The target is a bacterial very short patch repair endonuclease, an enzyme that nicks DNA at T:G mismatches. Its binding site consists largely of loops, flanked by helices, and mixes aromatic side chains with lysines and exposed backbone.

Target sequence: MRARRKPMTRSENMARVKSKNTKPEVYLRKLLWHEGLRYRINYKDLSGKPDIYLPGYRTAIFVNGCFWHLHEGCKLSTIPKTNYDFWKEKLEGNAERDKRNYKKLEALGINVVVVWGCEIKEMMKSEETERDFIKKLVNLITAKEQS

The binder is a nanobody, numbered sequentially along its chain, and it starts as: QVQLVESGGGLVQAGDSLRLSCAASGRTYEDYNDGWFRQALGKEREFVAVIEWPVGIAYYTDSVKGRFTISRDNAKNTVYLQMNSLKPEDTAVYYCARVVFIEDDGGGYYEIEEYWGQGTQVTVSS

Predicted structure:
Amino acid sequence: MRARRKPMTRSENMARVKSKNTKPEVYLRKLLWHEGLRYRINYKDLSGKPDIYLPGYRTAIFVNGCFWHLHEGCKLSTIPKTNYDFWKEKLEGNAERDKRNYKKLEALGINVVVVWGCEIKEMMKSEETERDFIKKLVNLITAKEQS
Amino acid sequence: QVQLVESGGGLVQAGDSLRLSCAASGRTYEDYNDGWFRQALGKEREFVAVIEWPVGIAYYTDSVKGRFTISRDNAKNTVYLQMNSLKPEDTAVYYCARVVFIEDDGGGYYEIEEYWGQGTQVTVSS
């Protein structure tokens, strides 16, 4: 055993905790909480029933699976060959419903943020990616007062 | 190559519960989705549920929402379908499927491969 092996960092310990089947929305909520943000979960009074709602910033966050919500440009949104016409119609319909729901929220002055499954995957793999994404997300949430 | 084997089907009464299992073996892939489909006699195969890898977000067809739950045990490489409050219209052969996303050159091109089990019969009597 090498004498210079260092103990795991706090972030390495958090990554191991995250690998215990933590739901993606729970993972994201914990990161927001550590940034000092206050929110409500599963806020059903809003169009599209966002996973996370921050009343103080009038911001709704949706945690979307890349396949089901047809994440444009993502390999995980590739449409299955079996029953292709059915899936194409279903997934495009989902994406259109998403657009309508987001427009309704925006009409109420609510900022809409989407976090994709593939983005959460990359955050879970890398502390640097996690830190960078959360910094970006917090800026999107808190910058509403300037726009 | 991936092999999928379903189990847990049977004959039950309306209102009962069943848990289907889908054990996967063979080659390990990083990016895939697992799902359940069903086919009633004389009907086309229909989507029931999907669980999206890697983060486990689940989606369901409308007729089973609130009654069925798809889940995954990564240690056992097994996908489950918990079926509660079963109805006669749930009678069908249930198939497990895995859709694997294959990346050819580091993000430029990719393909999909689809794997299916042979099915397990679920019969719900009134």
């Amino acid at each position: 055993m090498r004498a210079r092996r260092k103990p795991m960092t706090r972030s390495e310990n958090m990554a191991r905790v995250k690998s215990k089947n933590t739901k993606p929305e729970v993972y994201l909520r914990k990161l927001l909480w550590h940034e000092g943000l206050r929110y409500r979960i599963n806020y059903k009074d809003l169009s599209g029933k966002p996973d996370i709602y921050l009343p103080g910033y009038r911001t709704a966050i949706f945690v979307n699976g890349c396949f089901w919500h047809l994440h444009e440009g993502c390999k995980l949104s590739t449409i299955p060959k079996t029953n292709y016409d059915f899936w194409k119609e279903k997934l495009e319909g989902n994406a259109e419903r998403d657009k309508r729901n987001y427009k309704k929220l925006e009409a109420l002055g609510i900022n809409v943020v989407v976090v994709w499954g593939c983005e959460i995957k990359e955050m879970m793999k890398s502390e640097e990616t996690e830190r960078d994404f959360i910094k970006k997300l917090v800026n999107l949430i808190t910058a509403k007062e300037q726009s | 190559q991936v092999q999928l084997v379903e189990s847990g089907g049977g004959l039950v009464q309306a209102g009962d519960s069943l848990r289907l299992s889908c054990a996967a073996s063979g080659r390990t892939y990083e990016d895939y989705n697992d799902g359940w489909f069903r086919q009633a006699l004389g009907k086309e195969r229909e989507f029931v549920a999907v669980i999206e890898w890697p983060v486990g977000i689940a989606y369901y067809t409308d007729s089973v929402k609130g009654r069925f739950t798809i889940s995954r045990d990564n240690a056992k490489n097994t996908v489950y379908l918990q079926m509660n409050s079963l109805k006669p219209e749930d009678t069908a052969v249930y198939y497990c499927a895995r859709v694997v996303f294959i990346e050819d050159d580091g993000g430029g091109y990719y393909e999909i491969e689809e794997y299916w089990g042979q099915g397990t019969q679920v019969t719900v009597s009134s």

All structures and effects here come from a prediction model rather than measurement, and real binding may differ. Each candidate is compared with the parent sequence, the best design so far, and only improvements are carried forward.

## Y59N

What happens when Y59N shortens a side chain in the binder's CDR2? Computed binding goes down sharply. Y59 lies against the target's G65, W68 and H69, hydrogen bonding to H69 and the G65 backbone. With asparagine, the model finds no reliable placement for the binder, so the cause cannot be traced to any one contact.

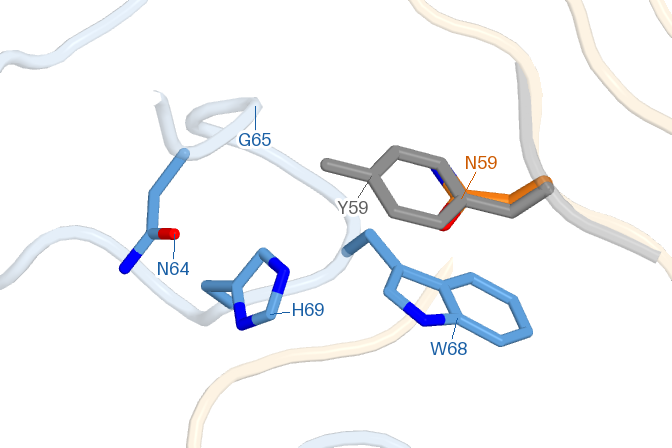
Y59N, overlaid on the parent's pose, with the old side chain gray, the new one orange and the target's N64, G65, W68 and H69 blue. Each close-up shows one of several predicted models, with close polar atoms joined by dashes; the text counts only contacts that most of the models share.

## E114D

Does it matter if E114D trims a carbon from an acid in CDR3? The substitution is expected to hurt greatly. E114 hydrogen bonds to the target's T82 and to the backbone of K81 and T82. Aspartate keeps the charge but may lack the reach, although this candidate's pose is too uncertain to confirm that.

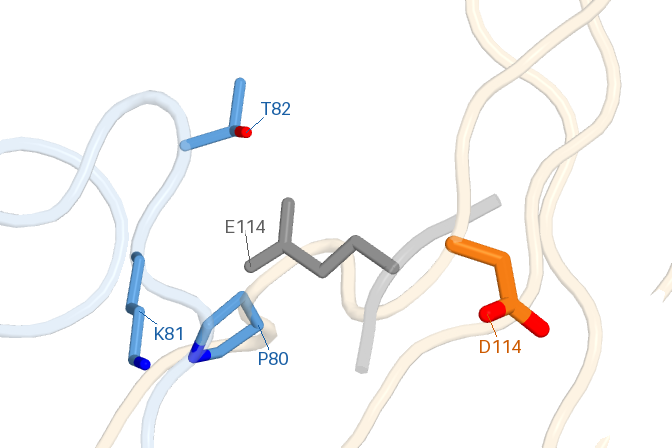
E114D, overlaid on the parent's pose, beside the target's P80, K81 and T82.

## F101Q

How does CDR3 respond to F101Q, an amide in place of a ring? Computed binding goes down. F101 rests on the target's L76 and T78. Glutamine keeps L76 and hydrogen bonds to its backbone, but loses T78, while the binder's E103 loses its salt bridge to the target's K75. The new bond probably cannot repay those losses.

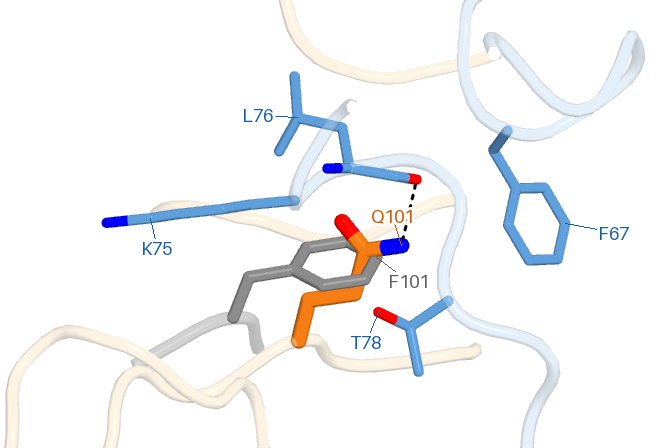
F101Q with the target's F67, K75, L76 and T78.

## Y110N

What about Y110N, further along CDR3? This is expected to help, and it enters the parent sequence. Tyrosine lies against the target's K75, whereas asparagine only grazes K75 and T78. The contacts do not explain the gain, though a smaller residue may let the loop settle more comfortably.

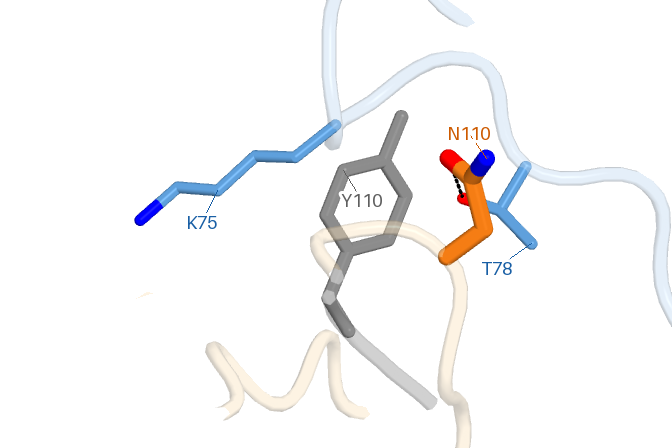
Y110N near the target's K75 and T78, with the old binder overlaid on the new pose.

## Y59W

How does a larger ring fare in CDR2, with Y59W? Computed binding goes down steeply. Tryptophan still meets the target's W68 and H69, but the hydrogen bonds to H69 and the G65 backbone disappear, and the binder's E114 leaves the target's P80. The double ring may be too bulky to sit as tyrosine does.

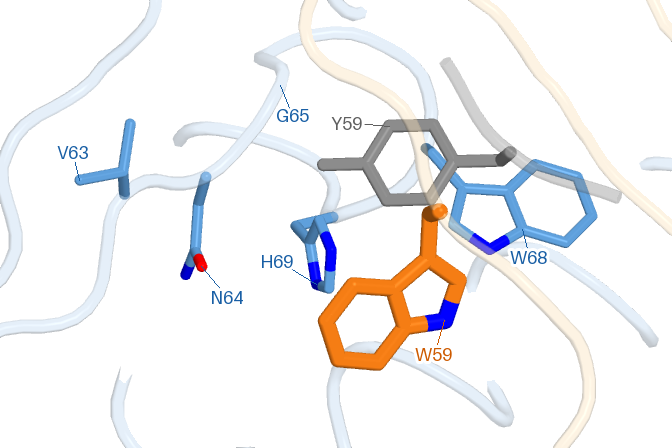
Y59W with the target's V63, N64, G65, W68 and H69.

## V99L

What does an extra carbon do at the base of CDR3, in V99L? Computed binding goes up, and the parent sequence takes on L99. Valine has no steady contact, while leucine brushes the target's F67 and P80, and the binder's F101 now reaches F67 too. Better filling of this nonpolar patch plausibly outweighs the contacts that the binder's I112 and E114 give up around the target's P80 and K81.

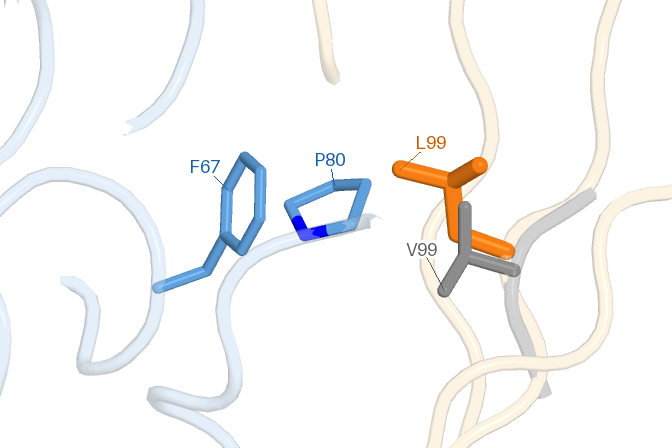
V99L with the target's F67 and P80.

## F101V+I112T

What follows from two smaller CDR3 side chains, F101V+I112T? Computed binding stays about level, so the parent sequence stands. V101 keeps the target's L76 but loses F67 and T78. T112 stays on the target's P80 and trades packing on T78 for a hydrogen bond to its backbone. The binder's N33 also picks up F67. Gains and losses may cancel, but the two substitutions cannot be judged separately.

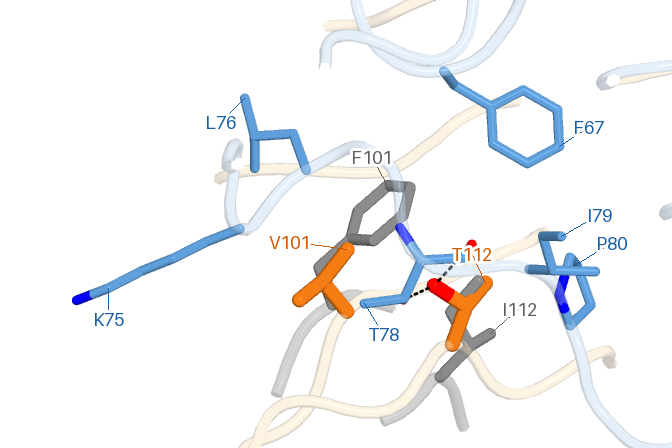
F101V+I112T with the target's F67, L76, T78 and P80.

## D31Y

What if D31Y exchanges an acid in CDR1 for a ring? That is expected to hurt. D31 forms salt bridges with the target's K75 and K121 and touches L76, while tyrosine finds no lasting partner. New nonpolar contacts elsewhere do not rescue the candidate, suggesting that negative charge suits this spot between lysines.

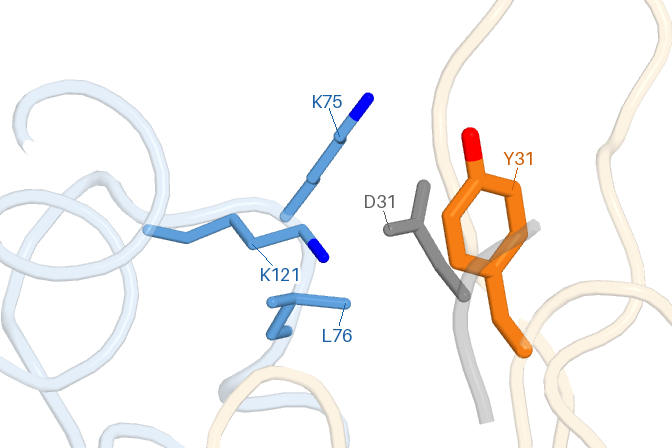
D31Y with the target's K75, L76 and K121.

## N33T+F101Y

How do CDR1 and CDR3 respond together to N33T+F101Y? Computed binding goes up, and both substitutions join the parent sequence. T33 settles against the target's F67, which asparagine only skims. Y101 gives up F67 and T78 but stays on L76 and hydrogen bonds to its backbone. The binder's E30 gains the target's K121, while D31 loses its salt bridge to K75. Threonine's methyl group may suit F67, and tyrosine combines a ring with a polar group, but neither can take the credit alone.

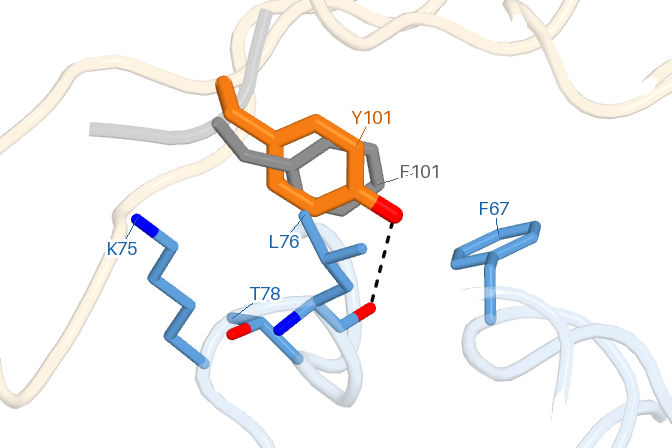
F101Y with the target's F67, K75, L76 and T78.

## Y59S

What does a very small residue do in CDR2, with Y59S? Computed binding is essentially unchanged, and the parent sequence keeps tyrosine. Serine touches the target's W68 but loses H69 and the hydrogen bond to G65. Elsewhere, the binder's D62 forms a salt bridge with the target's R97, and the binder's I57 and E111 reach the target's N64 and K81, respectively. These may compensate. Tyrosine's hydrogen bonds thus appear dispensable in this parent, though the contacts leave unclear why serine is tolerated when asparagine, in the starting design, is not.

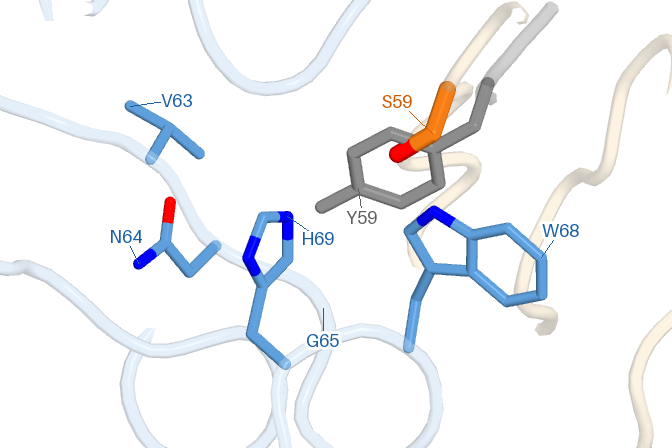
Y59S with the target's V63, N64, G65, W68 and H69.

## P54Y

What comes of P54Y in the CDR2 turn? It is expected to hurt badly. Proline touches the target's K121, and tyrosine adds L76 and G117, while the binder's I57 loses the target's G65. More contact is not necessarily better: the ring may crowd the site, or the turn may need proline's rigidity.

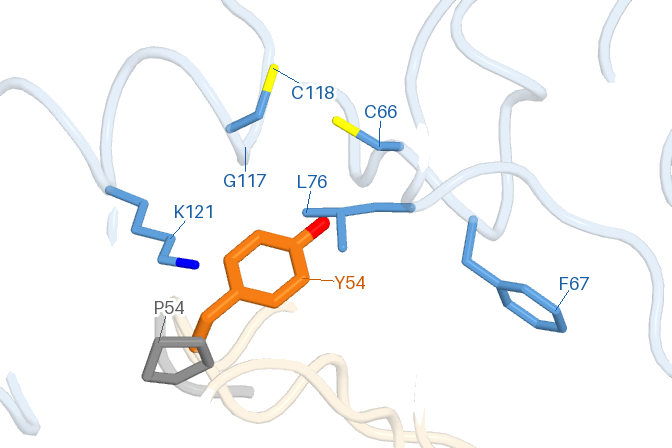
P54Y with the target's F67, L76, G117 and K121.

## G56S+Y101K

How does G56S+Y101K, spanning CDR2 and CDR3, compare? Computed binding goes down. Like glycine, S56 hardly meets the target, and the neighboring I57 loses the target's V63. K101 stays on the target's L76 without tyrosine's backbone hydrogen bond, and brings positive charge near the target's K75. Either substitution could be responsible.

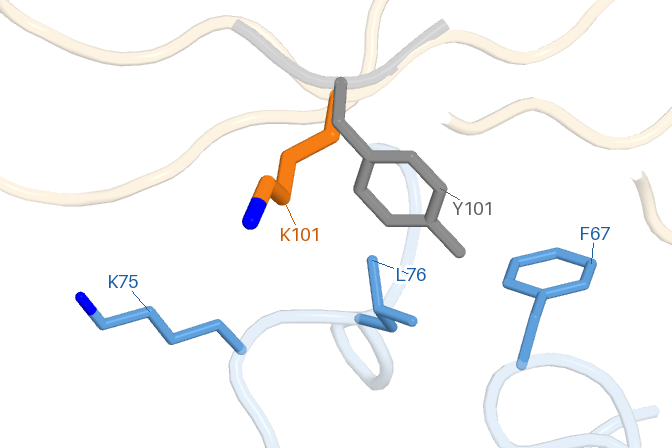
Y101K with the target's F67, K75 and L76.

## G56L+N110Y

And what of two larger side chains, G56L+N110Y? The pair is expected to hurt. L56 reaches the target's N21, but the binder's I57 again loses the target's V63. In the current parent, N110 hydrogen bonds to the backbone of the target's K75, and its own backbone bonds to T78. Tyrosine keeps only the packing on K75. This agrees with the earlier preference for asparagine, though L56 may share the blame.

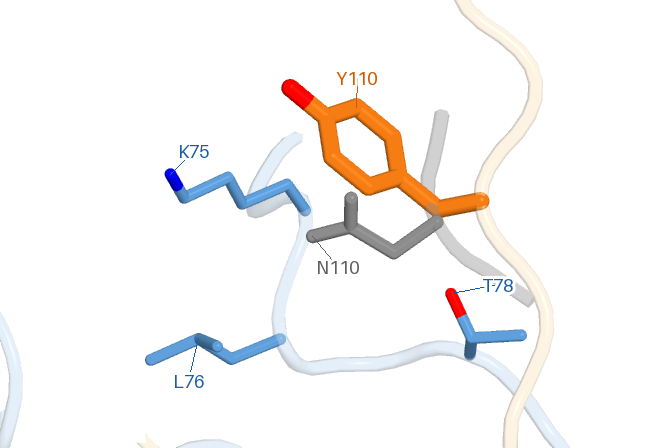
N110Y with the target's K75, L76 and T78.

## V50T+Y59K

What happens when V50T+Y59K makes CDR2 more polar? Computed binding goes down by a wide margin. Both positions still touch the target's W68, but K59 loses H69 and the hydrogen bond to the G65 backbone. Serine loses these too at little cost, so other causes seem likely: lysine's charge near the target's R97, or threonine's hydroxyl against W68. This candidate cannot separate them.

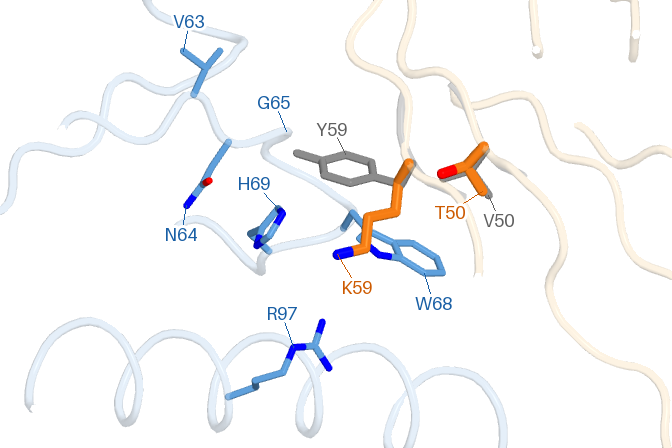
V50T+Y59K with the target's G65, W68, H69 and R97.

## V50I

Does the extra carbon of V50I make a difference in CDR2? It is expected to make little difference, and valine stays. Both residues rest on the target's W68 and no new contact appears, so either branched nonpolar side chain seems to serve.

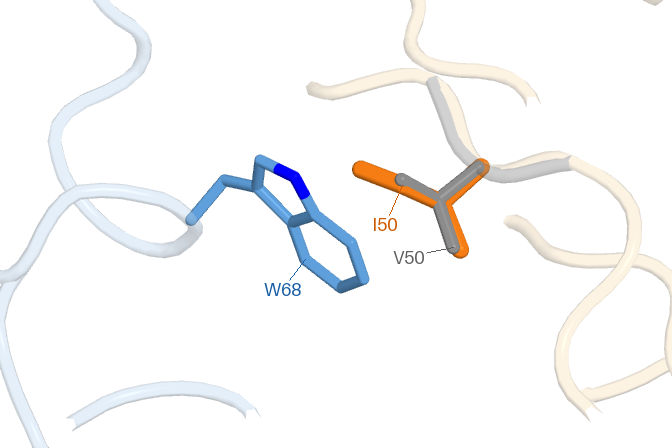
V50I with the target's W68.

## N110I

How does N110I, a nonpolar swap in CDR3, turn out? Computed binding holds roughly steady, and the parent sequence retains asparagine. Isoleucine lies against the target's K75 but lacks the hydrogen bonds to K75 and T78. Since tyrosine fares worse here, modest size may matter more than those bonds.

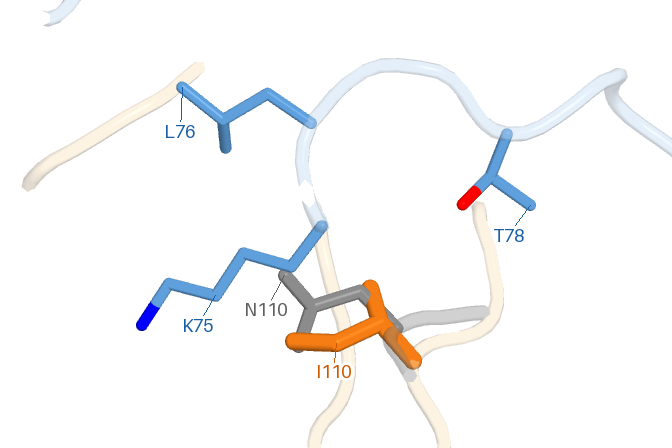
N110I with the target's K75, L76 and T78.

## G56V

What does G56V do to the CDR2 turn? Computed binding goes down. Valine, like glycine, only grazes the target's P24. The binder's V55 gains the target's G117, but I57 loses the target's V63 and G65. Every candidate that replaces G56 loses the V63 contact, which suggests that glycine allows a backbone shape that positions I57.

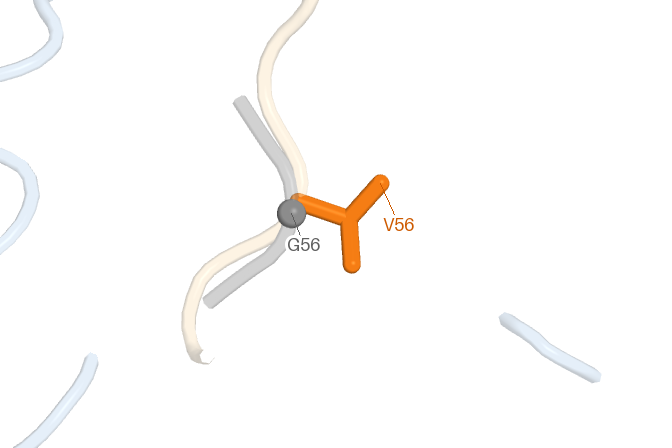
G56V, with no target residue close enough to be drawn.

## What the target wants

The best design carries N33T+V99L+F101Y+Y110N. Its modelled interface is confident, and its computed binding is far above that of the start.

Final sequence: QVQLVESGGGLVQAGDSLRLSCAASGRTYEDYTDGWFRQALGKEREFVAVIEWPVGIAYYTDSVKGRFTISRDNAKNTVYLQMNSLKPEDTAVYYCARLVYIEDDGGGYNEIEEYWGQGTQVTVSS

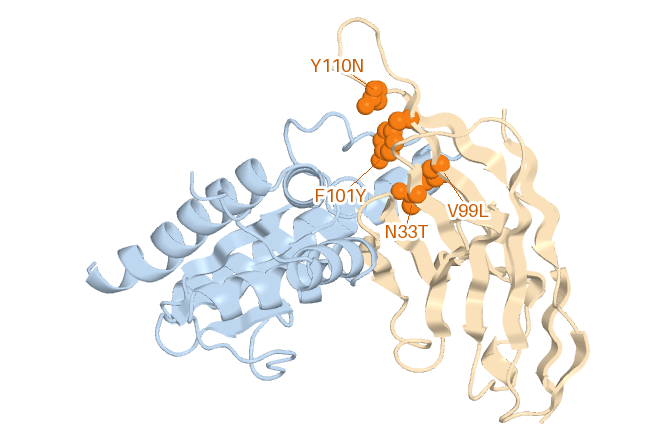
The whole final complex, with the target pale blue, the binder pale orange and the side chains that differ from the start as orange spheres.

The predictions favor largely nonpolar cover for the target's aromatic residues. The binder's T33, L99 and I112 surround F67, framework F37 meets F86 and W87, and F47 meets W68 alongside valine or isoleucine at 50. Tyrosine at 59 lies against the target's W68 and H69, with serine the only tolerated alternative tried. A ring at 101 appears to suit the target's L76, and a modest side chain at 110, asparagine or isoleucine, suits K75.

Acids supply much of the rest. The binder's E30 and D31 pair with the target's K121, and E30 also with K125. E52, never varied, hydrogen bonds to the target's backbone from C66 to W68. Position 114 favors the longer glutamate, which in the final model bonds to the target's N83 and W87. In the CDR2 turn, P54 and G56 are best kept, with V55 and I57 resting on the target's P24.

The predictions argue against tyrosine at binder positions 31, 54 and 110, asparagine or tryptophan at 59, glutamine at 101, aspartate at 114 and valine at 56. Lysine at 59 or 101 is also suspect on this positively charged surface, though each is seen only alongside another substitution.